Biochemist: The target is a forkhead-associated domain from Gammaproteobacteria.

Target sequence: MALIAQLVDDVMVHKFELRKEEVLLGRHPENDIVVDDSAVSSYHAAITLEKNKDFPEFLEFYVKDLGSTNGTFINDTPVEGRQRLHHNDIIRIAWNNFKFVDPKEADLEKTVHMLK

Starting minibinder sequence: SVKEVEELALELQEIARNPNITEEELDEIIRILDLAIKYYRREKARAKREGDEEKAELVKELGWEDYKLQIATDKVKRRLKKERYQRNRKNNQ

All structures and outcomes here are computed predictions, with no measurements behind them.

The first round is E65L. What happens?

Structural biologist: The binder's Glu65, on helix 3, only grazes the target's Leu115. The predicted effect is negative. The variant has no reliably modelled pose, and so faint an original contact does not explain why.

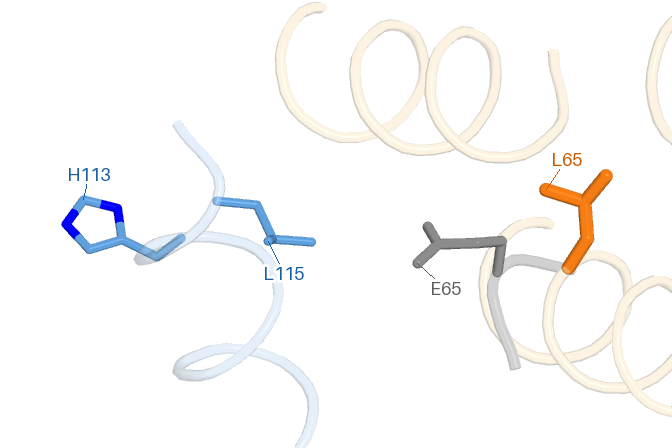
E65L, with the old side chain in gray, the new one in orange and the target's His113 and Leu115 in blue. Throughout, dashed lines are the polar contacts of just the one model drawn; the text follows the consensus of the predictions, so the two can differ.

Biochemist: What about E65Y at the same position?

Structural biologist: Again the glutamate beside the target's Leu115 is replaced, and the predicted effect is neutral. Tyr65 makes no lasting contact with the target, so losing the charge seems unlikely to explain the leucine result by itself. Neutral and negative mutations are both set aside.

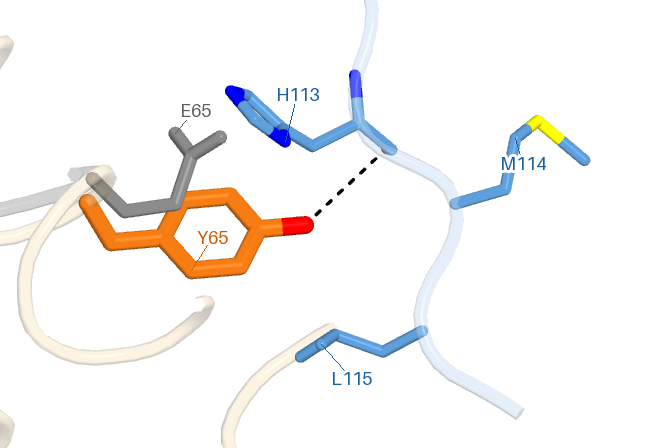
E65Y near the target's His113, Met114 and Leu115.

Biochemist: How does I71H fare?

Structural biologist: Ile71, on binder helix 3, rests against the target's His86 and Glu105. The predicted effect is strongly negative, and no convincing complex emerges. Histidine may be too polar for a spot that a hydrocarbon side chain was covering.

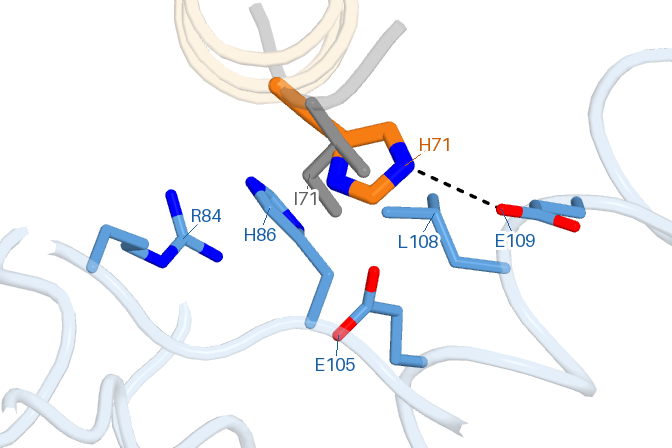
I71H among the target's Arg84, His86, Glu105, Leu108 and Glu109.

Biochemist: And L10R, over on helix 1?

Structural biologist: The binder's Leu10 has no consistent contact with the target, and the mutation is predicted to be neutral. Arg10 finds no partner either. A hydrogen bond from the binder's Lys82 to the backbone of the target's Asn75 disappears, apparently at little cost.

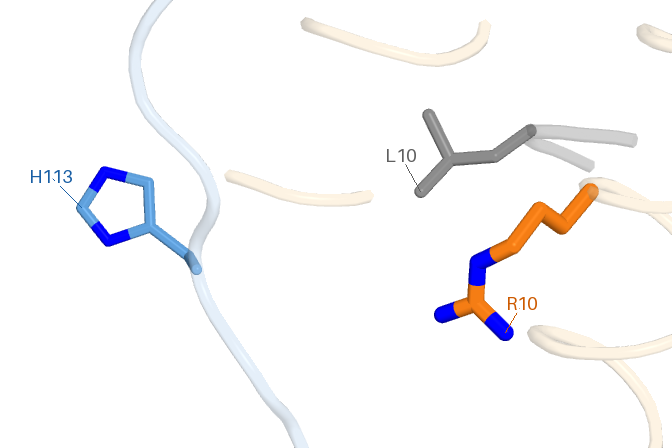
L10R with the target's His113.

Biochemist: K75E reverses a charge. What surrounds it?

Structural biologist: Lys75, on binder helix 3, lies against the target's His86 and forms salt bridges with its Glu105 and Glu109. The reversal has a negative predicted effect and leaves the binder's placement uncertain. A glutamate facing two others probably turns attraction into repulsion.

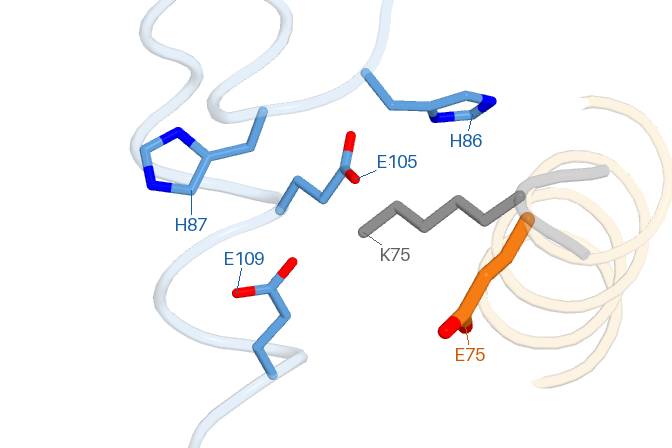
K75E beside the target's His86, His87, Glu105 and Glu109.

Biochemist: What does R78Y do?

Structural biologist: The binder's Arg78, a turn further along, touches the target's His86, pairs with its Asp89 and hydrogen-bonds to its Arg84 backbone. Here the predicted effect is neutral. Tyr78 keeps the backbone bond and the His86 contact and adds packing against the target's Gln83, perhaps offsetting the lost salt bridge. The binder's Lys82 again loses its hydrogen bond.

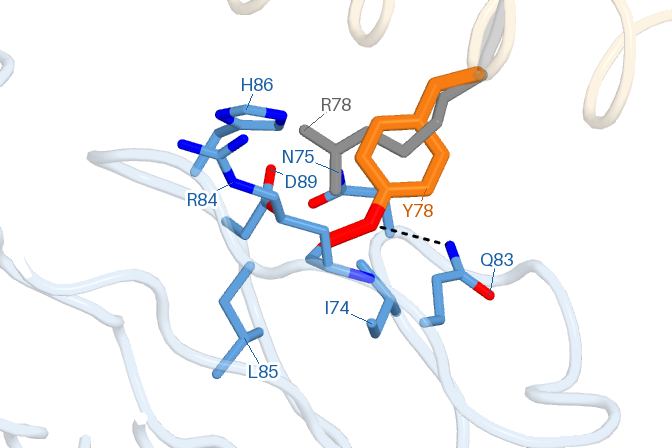
R78Y with the target's Asn75, Gln83, Arg84, His86 and Asp89.

Biochemist: And K81R?

Structural biologist: Lys81, on binder helix 3, leans on the target's Thr77. The prediction is essentially unchanged. Arg81 merely brushes the target's Gln83, and the binder's Lys82 bond drops out here too, suggesting that neither lost contact matters much in this design.

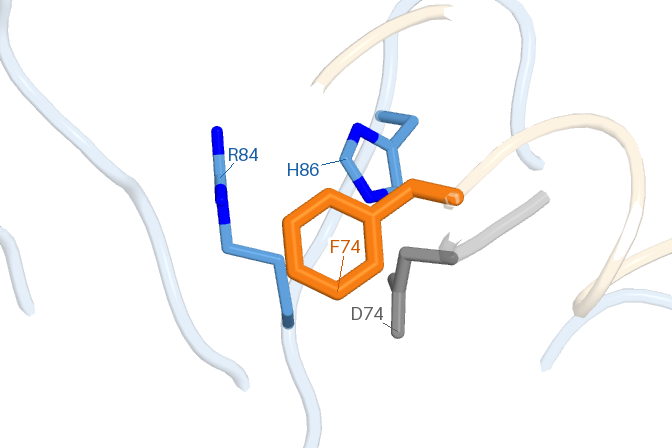
CORRECTION

Biochemist: Let me put that in sequence, since D74F comes just before K81R. What happens there?

Structural biologist: The binder's Asp74, on helix 3, packs against the target's His86 and hydrogen-bonds to it. Phenylalanine has a large negative predicted effect, with no dependable pose. Its bulky ring cannot supply the hydrogen bond and may crowd the site.

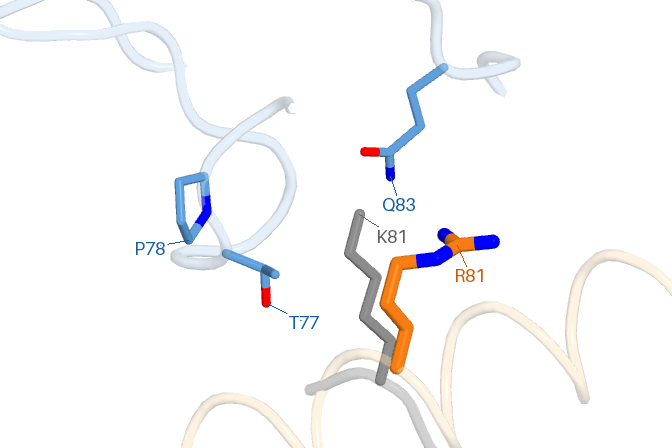
K81R near the target's Thr77, Pro78 and Gln83.

Biochemist: What comes of Y85R?

Structural biologist: Tyr85, late in binder helix 3, sits against the target's Pro78. The predicted effect is sharply negative, and the binder cannot be placed with confidence. Aromatic rings stack well on proline, and a flexible, charged arginine is probably a poor substitute.

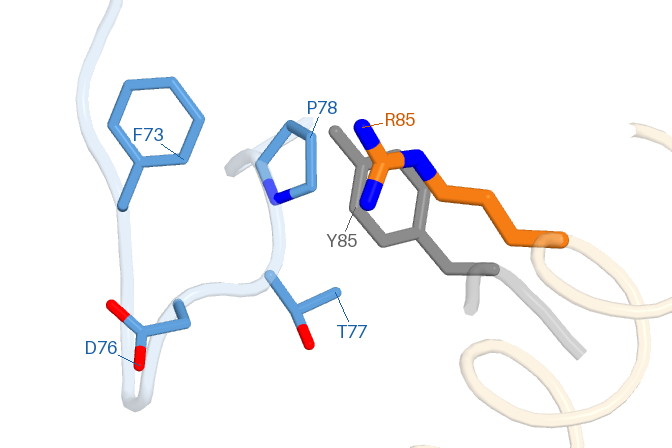
Y85R with the target's Phe73, Asp76, Thr77 and Pro78.

Biochemist: How about Y67W?

Structural biologist: Tyr67, on binder helix 3, nestles among the target's Asn52, Phe55, Phe58 and Leu108 and hydrogen-bonds to its Arg84. Tryptophan's predicted effect is negative. No clear pose results, possibly because the larger ring fits this enclosed site poorly.

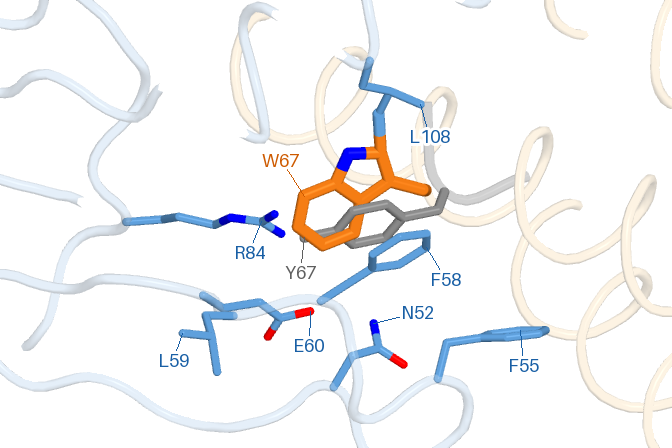
Y67W among the target's Asn52, Phe55, Phe58, Arg84 and Leu108.

Biochemist: And its neighbor, with D66L?

Structural biologist: The binder's Asp66 makes no regular contact with the target. The predicted effect is positive, so D66L joins the best design so far. Leu66 and the binder's Tyr40 now both meet the target's Phe55, and covering that hydrophobic ring is the likely gain. The binder's Arg41 also pairs with the target's Asp54, although it nears the like-charged Lys53 beside it. The binder's Arg78 loses its bond to the target backbone.

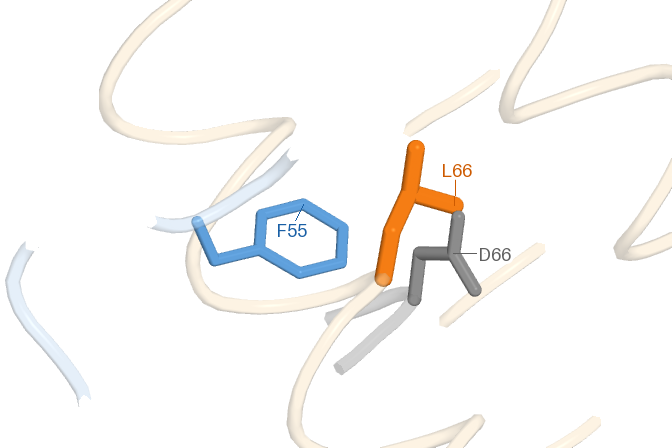
D66L beside the target's Phe55.

Biochemist: On that background, what does I71V do?

Structural biologist: The binder's Ile71 still touches the target's His86 and Glu105. Shortening it has a neutral predicted effect, so isoleucine stays. Val71 keeps only the Glu105 contact, while the binder's Arg78 regains its backbone bond. A smaller nonpolar residue seems tolerable.

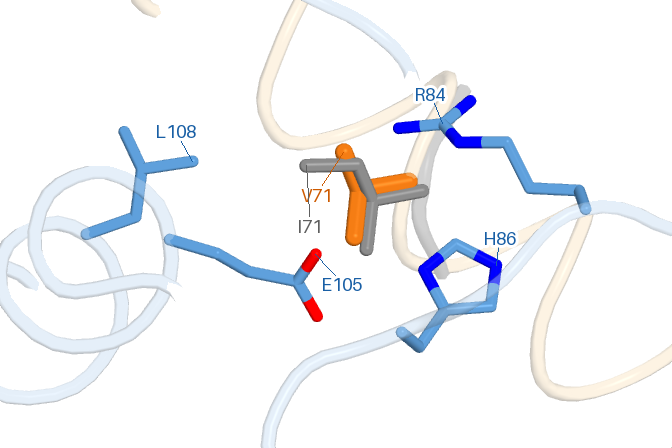
I71V with the target's Arg84, His86, Glu105 and Leu108.

Biochemist: What about L10S?

Structural biologist: Leu10, on binder helix 1, still has no steady partner on the target, and the prediction hardly moves. Ser10 has none either, which fits a position outside the interface, though the binder's Gln70 loses a hydrogen bond to the target's Asn52.

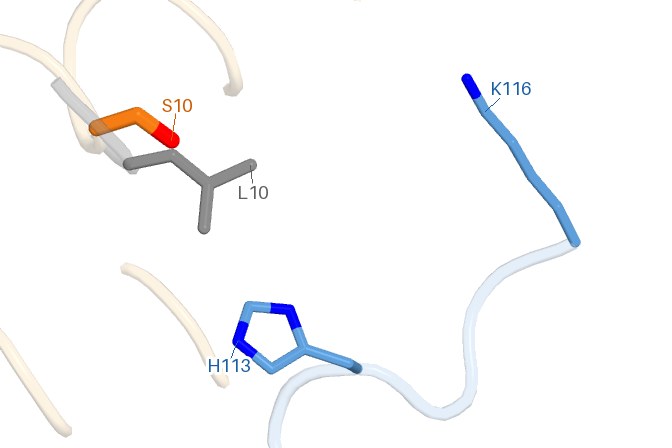
L10S with the target's His113 and Lys116.

Biochemist: How does D74H turn out?

Structural biologist: This replaces the binder aspartate that bonds to and rests on the target's His86. Its predicted effect is neutral. His74 hydrogen-bonds to the target's Arg84 instead. The binder's Gln70 gains contacts with the target's Asp54 and Phe55, while the binder's Tyr67 loses its hydrogen bond and Tyr85 its proline contact. Set against phenylalanine, this suggests a ring is acceptable if it can hydrogen-bond.

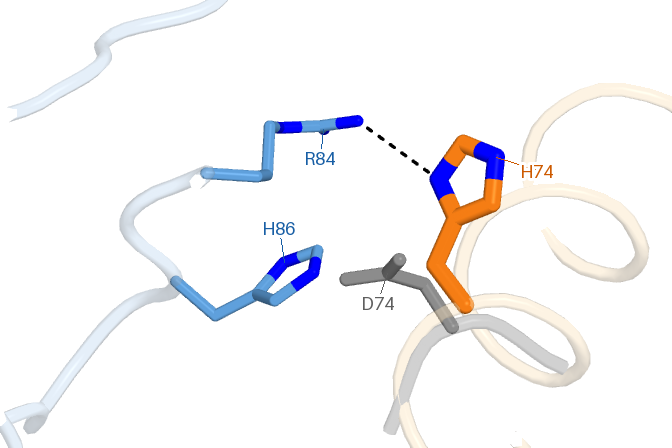
D74H beside the target's Arg84 and His86.

Biochemist: And I71F?

Structural biologist: Once more the binder gives up the isoleucine lying on the target's His86 and Glu105. The predicted effect is positive, and I71F is carried forward with D66L. Phe71 keeps both contacts and reaches the target's Leu108, Glu109 and Val112, so a large nonpolar ring probably fills the space better. The binder's Gln70 picks up the target's Asp54 and Phe55, and its Tyr85 the target's Thr77. The binder's Arg41 moves away from the target's Lys53, but its Tyr67 loses the hydrogen bond, and its Lys75 the bridge to the target's Glu105.

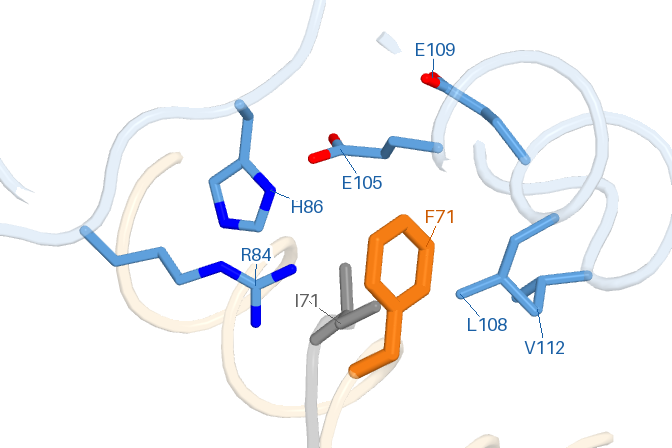
I71F among the target's His86, Glu105, Leu108, Glu109 and Val112.

Biochemist: What happens with Q70H?

Structural biologist: Gln70, on binder helix 3, hydrogen-bonds to the target's Asn52 and Asp54 and lies on its Phe55. The predicted effect is strongly negative. His70 bonds to the target's Asn52 and Glu60 but abandons Asp54 and Phe55. The binder's Tyr67, Lys68 and Asp74 gain contacts with the target's Glu60, Leu115 and Arg84, respectively, yet these apparently cannot replace glutamine's fit.

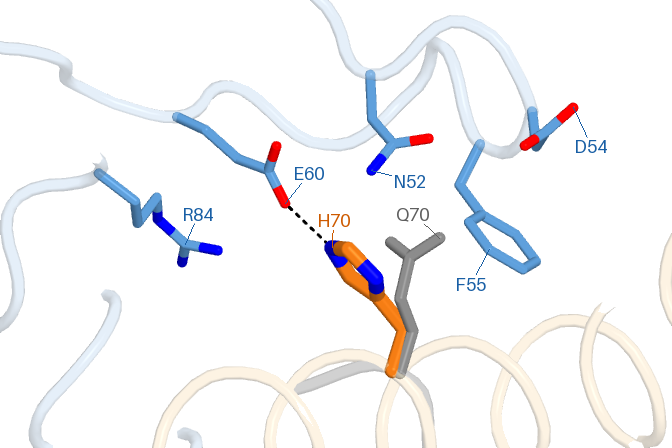
Q70H with the target's Asn52, Asp54, Phe55, Glu60 and Arg84.

Biochemist: And P19W?

Structural biologist: Pro19, in a binder loop, contacts the target's Leu115. The mutation has a large negative predicted effect, leaving no trustworthy pose. Proline may set the loop's shape, or tryptophan may simply be too big.

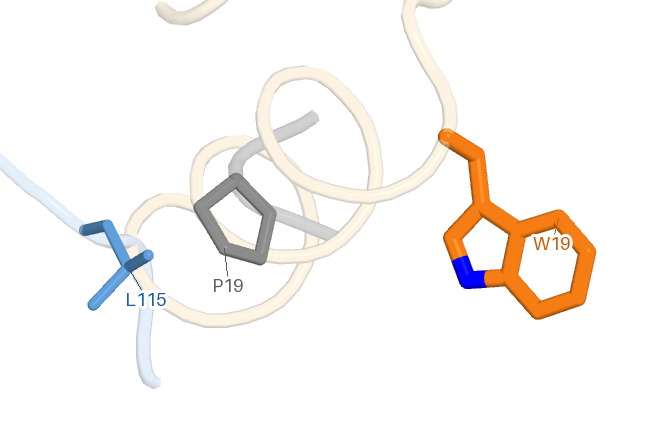
P19W, laid onto the earlier design's pose, near the target's Leu115.

Biochemist: What does R78Q do?

Structural biologist: In the best design so far, the binder's Arg78 touches the target's His86 and bridges to its Asp89. The predicted effect is positive, and the mutation is kept. Gln78 packs against the target's Gln83 and hydrogen-bonds to it and to the neighboring Arg84 backbone. The binder's Asp74 gains packing on the target's His86, and its Lys81 a bond to the target's Pro78 backbone. The shorter amide probably suits this strand better.

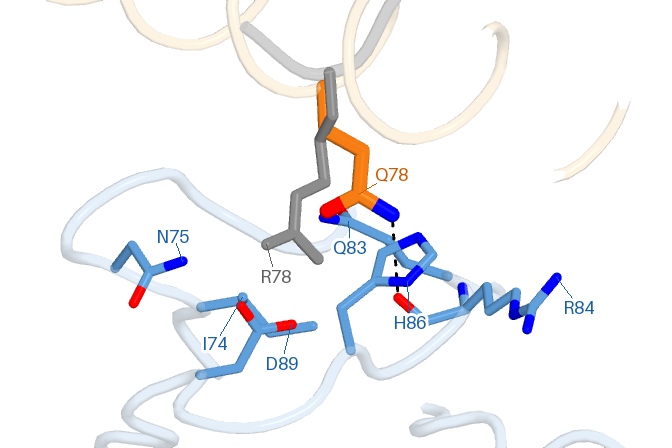
R78Q with the target's Asn75, Gln83, Arg84, His86 and Asp89.

Biochemist: Which design ranks highest overall?

Structural biologist: D66L/I71F/R78Q, whose predicted interface is confident and far better than the starting one.

Its sequence is: SVKEVEELALELQEIARNPNITEEELDEIIRILDLAIKYYRREKARAKREGDEEKAELVKELGWELYKLQFATDKVKQRLKKERYQRNRKNNQ

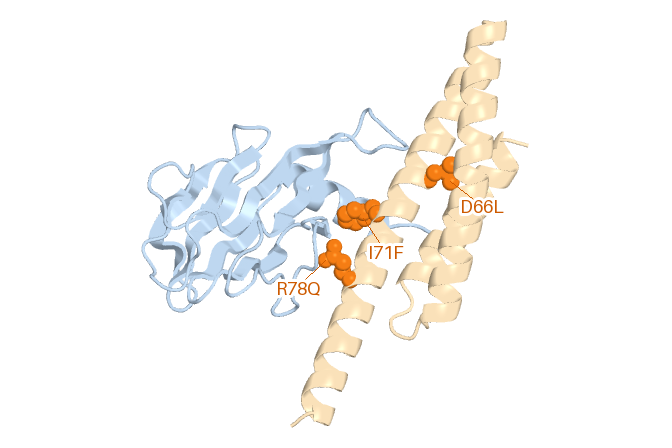
The whole final complex, with the target in pale blue, the binder in pale orange and the D66L/I71F/R78Q side chains as orange spheres.

Biochemist: So what does this target want from a binder?

Structural biologist: The predictions favor an interface carried by binder helix 3. Its Trp64, Leu66 and Tyr67 cover the hydrophobic patch formed by the target's Phe55, Phe58 and Leu108, while a nonpolar ring at binder position 71 spans the target's His86 and nearby helix. Around that core, they favor a binder with glutamines at 70 and 78, a hydrogen-bonding residue at 74, a positive charge at 75 facing the target's glutamates, and tyrosine at 85 against the target's Pro78.

On the binder, they argue against histidine at 70 or 71, phenylalanine at 74, glutamate at 75, arginine at 85, leucine at 65 and tryptophan at 19 or 67.